# Antibody design against thioredoxin-like protein Clot

The target is thioredoxin-like protein Clot from Arabidopsis thaliana.

Target sequence: MTLKKVDANPSTLESSLQELKSDETSRSKINFILFLADNDPTTGQSWCPDCVRAEPVIYKTLEEFPEEVKLIRAYAGDRPTWRTPAHPWRVDSRFKLTGVPTLVRWDGDSVKGRLEDHQAHLPHLILPLLAPST

Starting antibody Fv, numbered sequentially along each chain: VH: QVQLQESGAGLVKPSETLSLTCGVAGGSSKVQLNSWIRQPPGKGLEWIGEIVLASTTYYNPSLKSRVTISVDTSKSQFSLKLSSVTAADTAVYYCARTRPIGRILVSMAYWGQGTLVTVSS VL: DIQMTQSPSILSASVGDRVTITCRASQSIGSYLAWYQQKPGKAPTLVIYDASKLHSGVPSRFSGTESGTEFTLTISSLQPDDFATYYCQQLASEVQTFGQGTKLEIK

Here is the predicted structure of the unmutated complex.
Amino acid sequence: MTLKKVDANPSTLESSLQELKSDETSRSKINFILFLADNDPTTGQSWCPDCVRAEPVIYKTLEEFPEEVKLIRAYAGDRPTWRTPAHPWRVDSRFKLTGVPTLVRWDGDSVKGRLEDHQAHLPHLILPLLAPST
Amino acid sequence: QVQLQESGAGLVKPSETLSLTCGVAGGSSKVQLNSWIRQPPGKGLEWIGEIVLASTTYYNPSLKSRVTISVDTSKSQFSLKLSSVTAADTAVYYCARTRPIGRILVSMAYWGQGTLVTVSS
Amino acid sequence: DIQMTQSPSILSASVGDRVTITCRASQSIGSYLAWYQQKPGKAPTLVIYDASKLHSGVPSRFSGTESGTEFTLTISSLQPDDFATYYCQQLASEVQTFGQGTKLEIK
């Protein structure tokens, strides 16, 4: 159907999540966070090969789903920034990221499903995350 | 529950295209992952490929140059085409569908009964 | 691609026996493994998903376990209905693969 994407970084993600929580329409829809490496400005392509592989598959799978899906693309920074052990999303108790890409099903205030960097390019693993919680 | 049924020609001439349709009855899940599997007589199961939702496909590399899987959502059907067939493509062909439970992949929980396709002149 | 090596190819056993069928993956696949049962002239049926979870309606004498890249299907007390061919399948990669099968025969 329709995939609505918004971009975020470590300084803006929390305000984006707060908007999802406070917006009644967004709370009732399917929401994801996709944590990604930044694009390399010289190539225009992600510095992370796993992100390059996964992004088109994730977008296509979410876009083809017959309900509206909202996606926050959370850019973690350049390679030196991401490799810092104190990176905000590595230490955040909600996420505890160990790699990018990481795809998260988000219910407005918590993680309800997750794929790690070596899984996020597999549409047969992405698709079950779209299922209703029952 | 979900019920699957293969249909199509049971005899195909060498060098022609094998064409099968899987009709899907029942179920209302929007989470749809559909697969084709084949089994030559007396042999094991061979995964042909899958289609995720409407158009994202993955194929067995040994068949990739000859295989197309597609979905017709308006008819609740998905199909298999395998071009340039030889006697080696003689097999029972199965269609299958995944059943997710609580966002866990349940693998191929629903199978058709299978249809034999013979490649012979 | 991920190779699945299934053993044994043929297993002869008697009703009441405990039997074990093994699949070994050529690399790590996590828990993304399923077991299927197939009787002659019939479609396969799902027995185990997610390496160890019993599919709805499957008798509790069936169980699945994993240790590293080795996966086992165990039938604790073989019944006449269990004589069939068993296949494992990995779902950890874009290309999915089946083991070559284990035919479980009456001794």
């Amino acid at each position: 159907m329709t995939l609505k994407k918004v971009d975020a970084n470590p300084s803006t993600l929390e305000s984006s999540l707060q908007e999802l929580k406070s917006d009644e329409t967004s709370r009732s829809k399917i929401n994801f966070i996709l944590f990604l490496a930044d694009n390399d400005p010289t190539t225009g392509q992600s510095w992370c090969p796993d992100c390059v592989r996964a992004e088109p598959v994730i977008y296509k799978t979410l876009e083809e789903f017959p309900e509206e899906v909202k996606l926050i693309r959370a850019y973690a920074g350049d390679r030196p920034t991401w490799r810092t052990p104190a990176h905000p999303w590595r230490v955040d108790s909600r996420f505890k990221l160990t790699g990018v890409p990481t795809l998260v099903r988000w219910d407005g205030d918590s993680v309800k499903g997750r794929l790690e960097d070596h899984q996020a390019h597999l549409p047969h693993l992405i698709l079950p995350l779209l299922a209703p919680s029952t | 529950q979900v019920q699957l049924q293969e249909s199509g020609a049971g005899l195909v001439k060498p060098s022609e295209t094998l064409s099968l349709t899987c009709g899907v009855a029942g179920g209302s899940s929007k989470v749809q992952l559909n697969s084709w599997i084949r089994q030559p007589p007396g042999k094991g199961l061979e995964w042909i490929g899958e289609i995720v939702l409407a158009s994202t496909t993955y194929y067995n590399p040994s068949l990739k140059s000859r295989v197309t899987i597609s979905v017709d959502t308006s008819k609740s059907q998905f199909s298999l085409k395998l071009s340039s067939v030889t006697a080696a493509d003689t097999a029972v062909y199965y269609c299958a569908r995944t059943r997710p439970i609580g966002r866990i992949l349940v693998s191929m929980a629903y199978w058709g009964q299978g249809t034999l396709v013979t490649v012979s002149s | 691609d991920i190779q699945m090596t299934q053993s044994p190819s043929i297993l002869s056993a008697s009703v009441g026996d405990r039997v074990t069928i093994t699949c070994r993956a050529s690399q790590s696949i996590g828990s993304y493994l399923a077991w299927y049962q197939q009787k002659p002239g019939k479609a396969p049926t799902l027995v185990i998903y997610d390496a160890s979870k019993l599919h709805s309606g499957v008798p509790s004498r069936f169980s699945g376990t994993e240790s590293g890249t080795e996966f086992t299907l165990t039938i604790s007390s073989l019944q006449p209905d269990d004589f069939a061919t068993y296949y494992c399948q990995q779902l950890a990669s874009e290309v999915q693969t089946f083991g070559q099968g284990t035919k479980l025969e009456i001794k």

All structures and binding effects described here are computed predictions, not experimental measurements.

## Round 1: heavy Q32W/T56I

What happens when polar heavy Gln32 in CDR-H1 and Thr56 in CDR-H2 become tryptophan and isoleucine? Predicted affinity increases, and this becomes the working design.

Heavy Thr56 rests against target Pro123, while isoleucine also reaches Lys60, Thr61 and Glu64, plausibly covering their nonpolar carbons. Heavy residue 32 only grazes target Leu127 in either form. The contacts point toward Ile56, but neither change is tested alone.

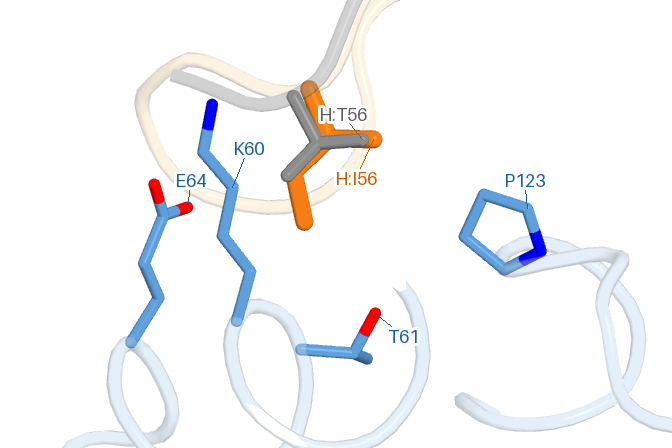
Heavy T56I, with the old side chain gray, the new one orange, and target Lys60, Thr61, Glu64 and Pro123 blue. Here and below, any dashes link polar atoms that lie close in one sampled model; some don't hold up in repeat predictions, and the text doesn't count them.

## Round 2: heavy A54K/R103I

Does it help to add a positive charge in CDR-H2 while removing one from CDR-H3? Predicted affinity is about the same, so the working design stands.

Heavy Lys54 keeps alanine's backbone hydrogen bond to target Glu64 and adds packing there. Heavy Ile103 avoids arginine's like-charge encounter with target Arg105, but loses a hydrogen bond to the Ala131 backbone and touches only Gly113 and Leu129. Gains and losses may cancel.

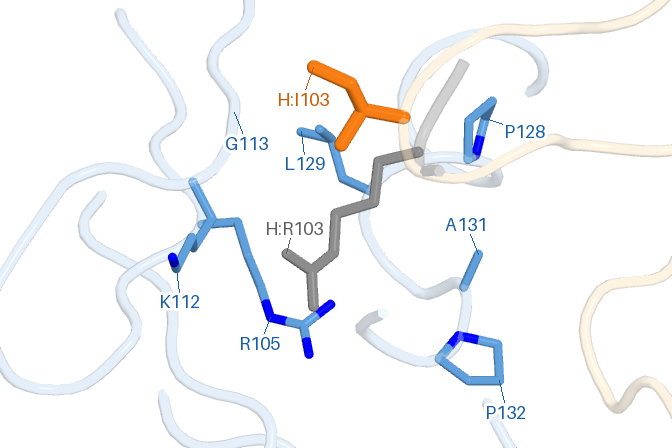
Heavy R103I among target residues including Arg105, Gly113, Leu129 and Ala131.

## Round 3: light E94N

Can a shorter, neutral asparagine stand in for light Glu94 in CDR-L3? Predicted affinity hardly moves, and the change is not kept.

Glutamate lies against target His121 and Leu122, which asparagine merely brushes. That packing appears to contribute little, though contacts also shift elsewhere.

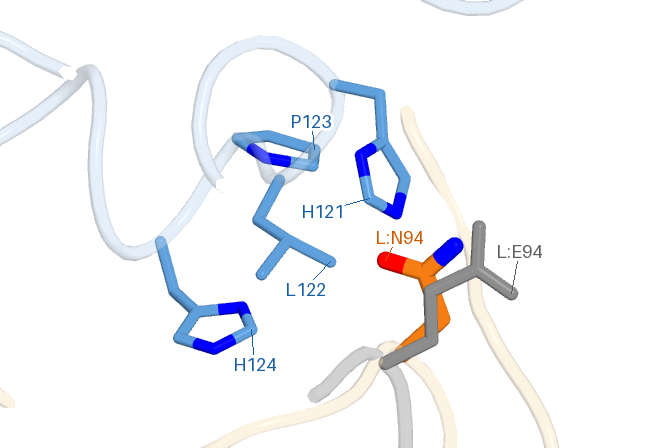
Light E94N beside target His121, Leu122, Pro123 and His124.

## Round 4: heavy A54R/R103L

How do arginine at heavy 54 and leucine at heavy 103 fare together? The variant is expected to bind about as well as the working design and is set aside.

Like lysine, heavy Arg54 adds packing against target Glu64. Of the former partners of heavy Arg103, leucine retains only target Leu129, which could offset that gain.

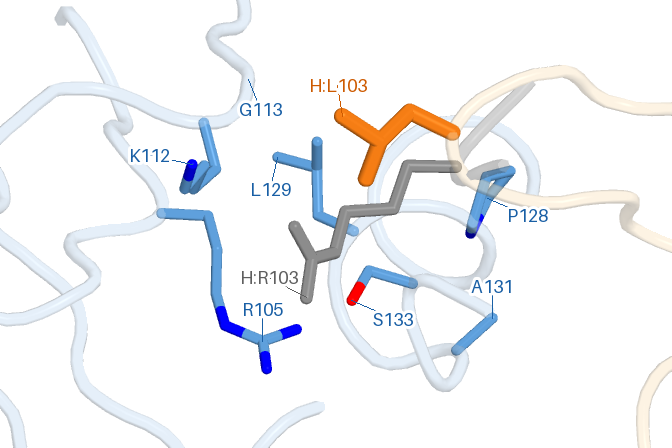
Heavy R103L with target residues including Arg105, Pro128, Leu129 and Ala131.

## Round 5: heavy K30W/L53A

What if heavy Lys30 in CDR-H1 grows to tryptophan while Leu53 in CDR-H2 shrinks to alanine? Predicted affinity is far lower, and both changes are dropped.

The pair removes a salt bridge to target Glu67 and a leucine nestled among target Thr61, Glu64, Phe65 and Leu127. Either loss could be costly, but the variant cannot be placed reliably, so its contacts are unknown.

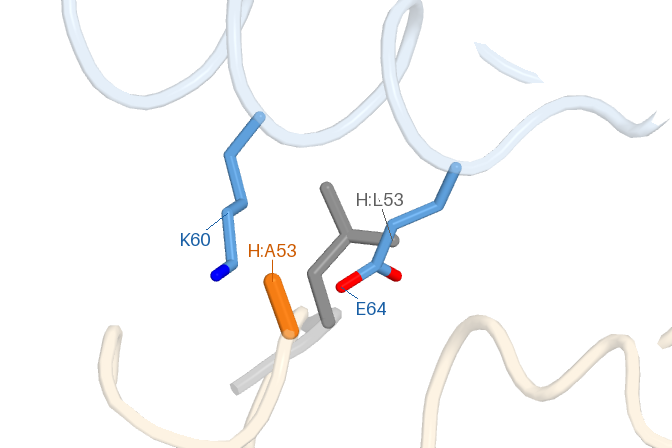
Heavy L53A near target Lys60 and Glu64, with the old binder laid onto the new pose.

## Round 6: heavy I56K/light S93W

How does the interface take lysine at heavy 56 and tryptophan at light 93 in CDR-L3? This is expected to be a much weaker binder and is discarded.

Heavy Ile56 packs beside target Lys60, which might repel another lysine. Light Ser93 skims target Leu122 and His124, where tryptophan may not fit. With no trustworthy pose, both explanations remain tentative.

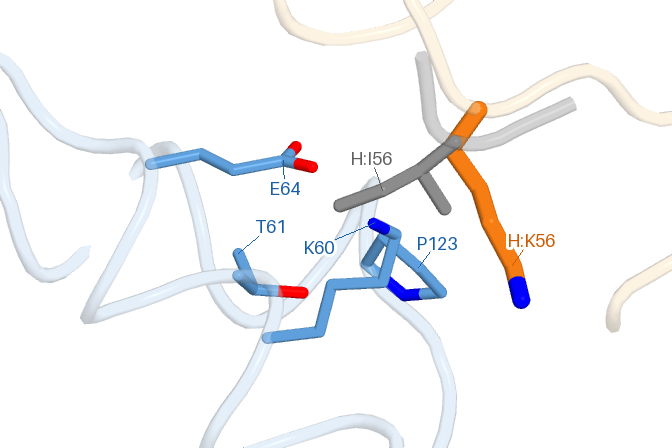
Heavy I56K with target Lys60, Thr61, Glu64 and Pro123.

## Round 7: light S93Y

What does tyrosine at light 93 do on its own? Predicted affinity decreases sharply, so serine stays.

Tyrosine reaches target His118, but the binding pose shifts. Heavy Val52 and Leu53 lose target Leu127, and heavy Ala54 loses its backbone hydrogen bond to target Glu64. A bulky ring here seems to displace the antibody, which would also fit round 6.

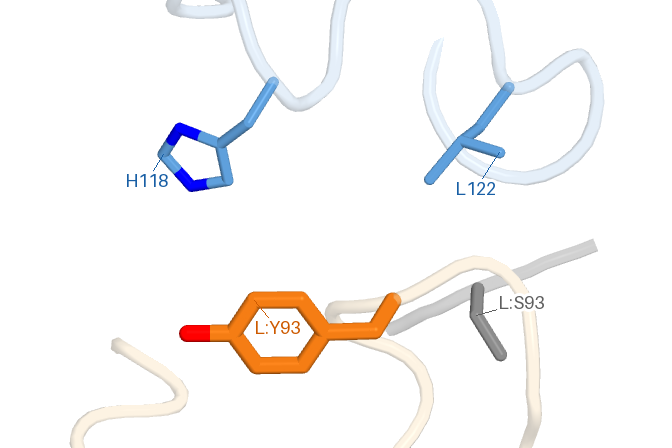
Light S93Y with target His118 and Leu122.

## Round 8: light chain unchanged, heavy G102N

What follows when heavy Gly102 in CDR-H3 gains an asparagine side chain? Predicted affinity is lower, and glycine remains.

Glycine grazes target Pro132 and Ser133, whereas asparagine grazes Thr134. Heavy Arg103 gains hydrogen bonds, while heavy Leu53 loses target Thr61. These mixed contacts do not explain the decline; the loop may need a backbone shape that favors glycine.

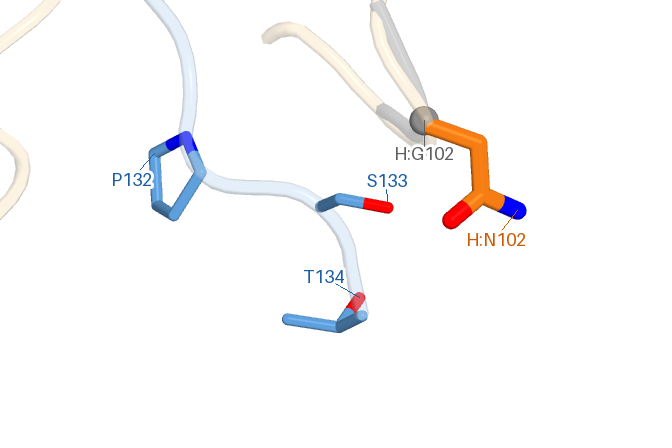
Heavy G102N near target Pro132, Ser133 and Thr134.

## Round 9: heavy A54R

How does arginine at heavy 54 behave with heavy Arg103 left in place? Predicted affinity is slightly higher, and the change joins the working design.

The backbone hydrogen bond to target Glu64 persists, and the longer side chain now leans on that residue. Opposite charges may help, although no salt bridge is modelled. Heavy Arg103 also gains a hydrogen bond to target Ser133.

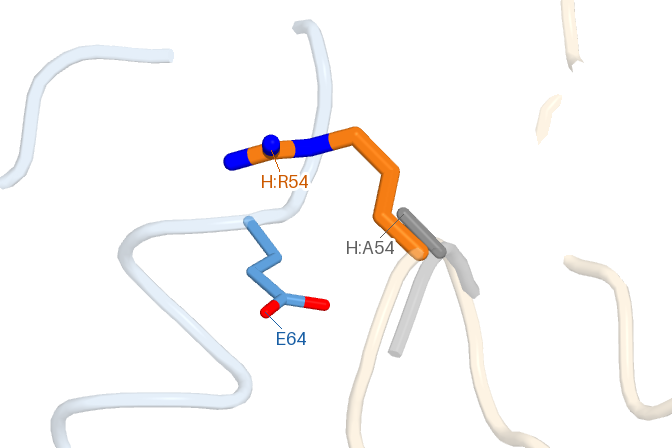
Heavy A54R beside target Glu64.

## Round 10: heavy V31L/L33I

Does reshaping two nonpolar CDR-H1 side chains matter? Predicted affinity stays roughly level, so the pair is not adopted.

Heavy Leu31 keeps valine's contacts with target Phe65 and Leu127 and adds Leu130 and Ala131. Heavy Ile33 keeps target His124 and adds Leu127. Broader contact alone does not guarantee a predicted gain.

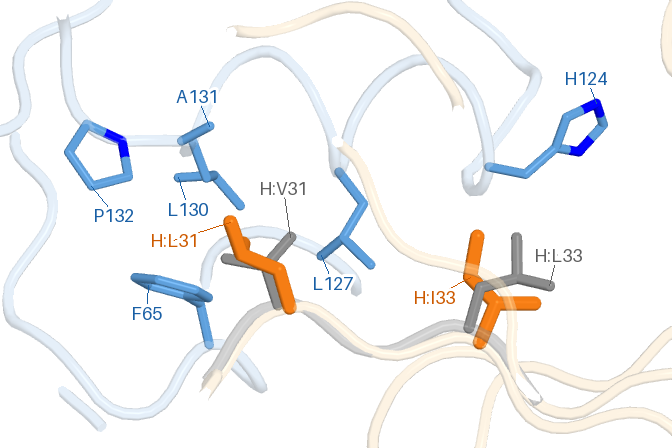
Heavy V31L/L33I with target residues including Phe65, His124, Leu127 and Leu130.

## Round 11: heavy V31N

What about a polar asparagine at heavy 31? Predicted affinity is essentially unchanged, and the working design keeps valine.

Asparagine makes no lasting target contact, but heavy Trp32 takes up valine's partners, target Phe65 and Leu127. The neighbor may compensate by covering this nonpolar patch.

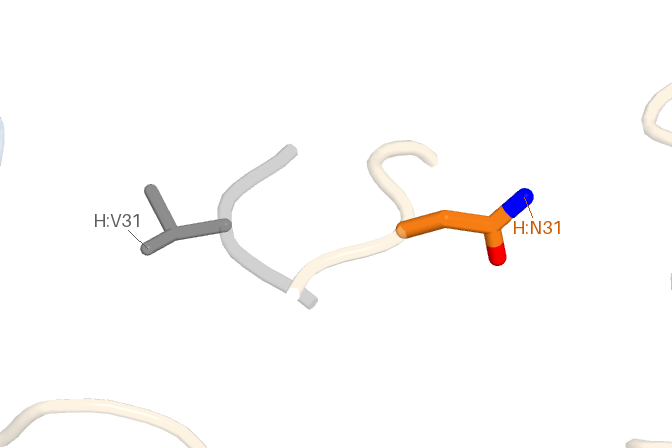
Heavy V31N, with the old binder laid onto the new pose and no target residue close enough to draw.

## Round 12: heavy R103I

What does isoleucine at heavy 103 do alone? Binding is expected to be similar, so arginine stays.

Isoleucine sits against target Lys112, Gly113 and Leu129 and gives up arginine's hydrogen bonds to Lys112, Ala131 and Ser133. Relief from repulsion by target Arg105 may balance that loss.

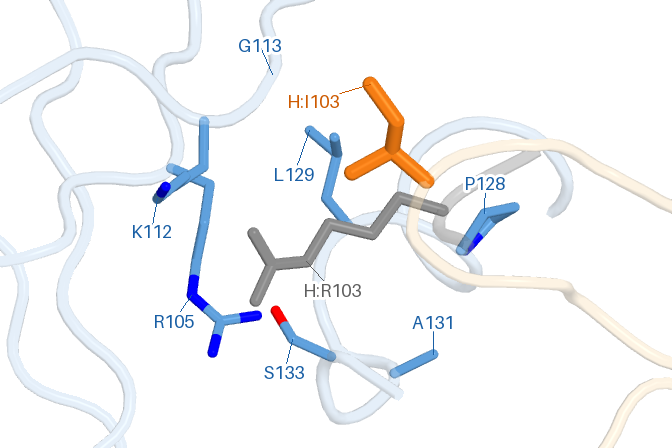
Heavy R103I with target residues including Arg105, Lys112, Gly113 and Leu129.

## Round 13: heavy V31L/Y58T

What comes of pairing leucine at heavy 31 with a smaller threonine at heavy 58 in CDR-H2? Predicted affinity increases greatly, and both changes enter the working design.

Heavy Leu31 again extends to target Leu130 and Ala131, while heavy Thr58 nearly lets go of tyrosine's partner, target Pro123. Elsewhere, heavy Leu33 reaches target Leu127, the heavy Ser55 backbone hydrogen-bonds to target Lys60, and light Gln96 hydrogen-bonds to target His124.

Removing the ring may let the antibody settle more snugly. Leu31 brings no clear gain alongside Ile33 in round 10, but neither change here is isolated, so the credit belongs to the pair.

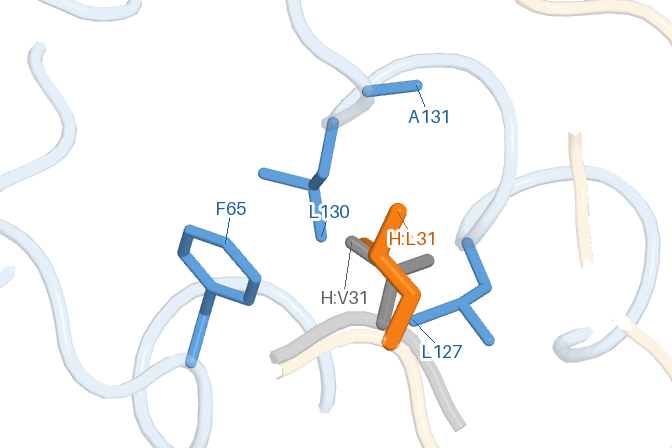
Heavy V31L with target Phe65, Leu127, Leu130 and Ala131.

## Round 14: heavy S55L/light Q96L

How do leucines fare in place of heavy Ser55 in CDR-H2 and light Gln96 in CDR-L3? Predicted affinity decreases, and neither is kept.

Heavy Leu55 touches target Glu64 but lacks serine's hydrogen bonds to it and to Lys60. Light Leu96 touches target His124 without glutamine's hydrogen bond. The heavy Lys30 salt bridge also disappears. Packing seems a poor substitute for these polar links, though each change's share is unknown.

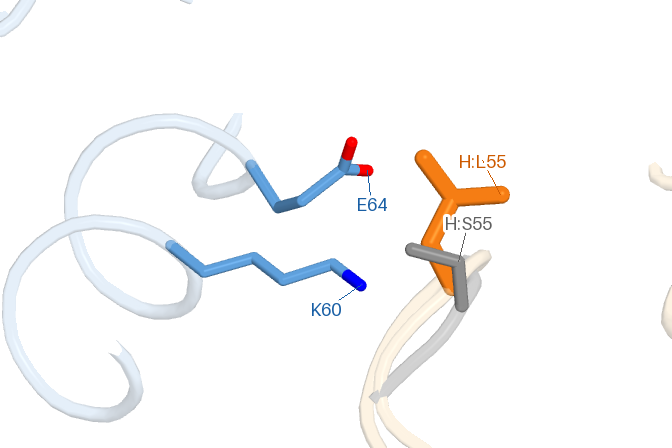
Heavy S55L beside target Lys60 and Glu64.

## Round 15: heavy R103W/light E94L

What if charged heavy Arg103 and light Glu94 become tryptophan and leucine? Predicted affinity holds about steady, leaving the working design as it is.

Heavy Trp103 lies against target Lys112, Leu129 and Ala131 and hydrogen-bonds to the latter two backbones, but leaves Arg105 and Pro128. Light Leu94 keeps glutamate's contacts with target His121 and Leu122. Neither charge appears essential.

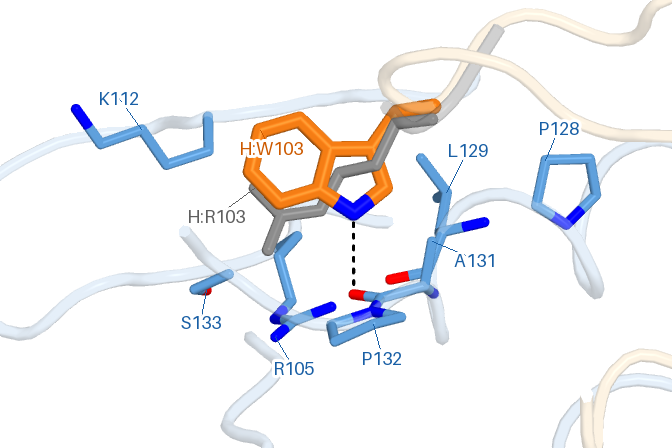
Heavy R103W with target residues including Arg105, Lys112, Leu129 and Ala131.

## The final design and what Clot favors

The best design comes from round 13. It carries heavy V31L/Q32W/A54R/T56I/Y58T with the original light chain, and is expected to be a far stronger binder than the start.

Final sequence: VH: QVQLQESGAGLVKPSETLSLTCGVAGGSSKLWLNSWIRQPPGKGLEWIGEIVLRSITTYNPSLKSRVTISVDTSKSQFSLKLSSVTAADTAVYYCARTRPIGRILVSMAYWGQGTLVTVSS VL: DIQMTQSPSILSASVGDRVTITCRASQSIGSYLAWYQQKPGKAPTLVIYDASKLHSGVPSRFSGTESGTEFTLTISSLQPDDFATYYCQQLASEVQTFGQGTKLEIK

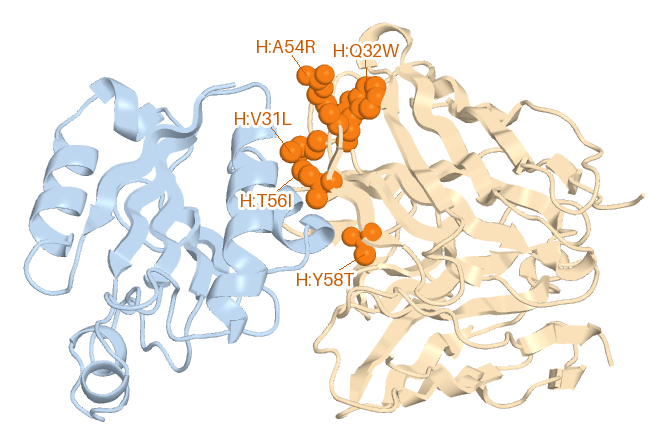
The whole final complex, with the target pale blue, the binder pale orange and side chains that differ from the start as orange spheres.

The predictions favor nonpolar cover over target Phe65, Pro123, Leu127 and Leu130, supplied by heavy Leu31, Leu33, Val52, Leu53 and Ile56. They also favor a small threonine at heavy 58, at least together with Leu31.

Around that patch, the favored design keeps polar partners: heavy Lys30 for target Glu67, heavy Ser55 for target Lys60 and Glu64, and light Gln96 for target His124. Arginine at heavy 54 adds a slight predicted benefit, while heavy 103 and light 94 tolerate varied side chains.

The predictions argue against a bulky ring at light 93 and asparagine in place of heavy Gly102. From paired changes only, they also discourage tryptophan at heavy 30, alanine at heavy 53, lysine at heavy 56, and leucine at the hydrogen-bonding positions heavy 55 and light 96.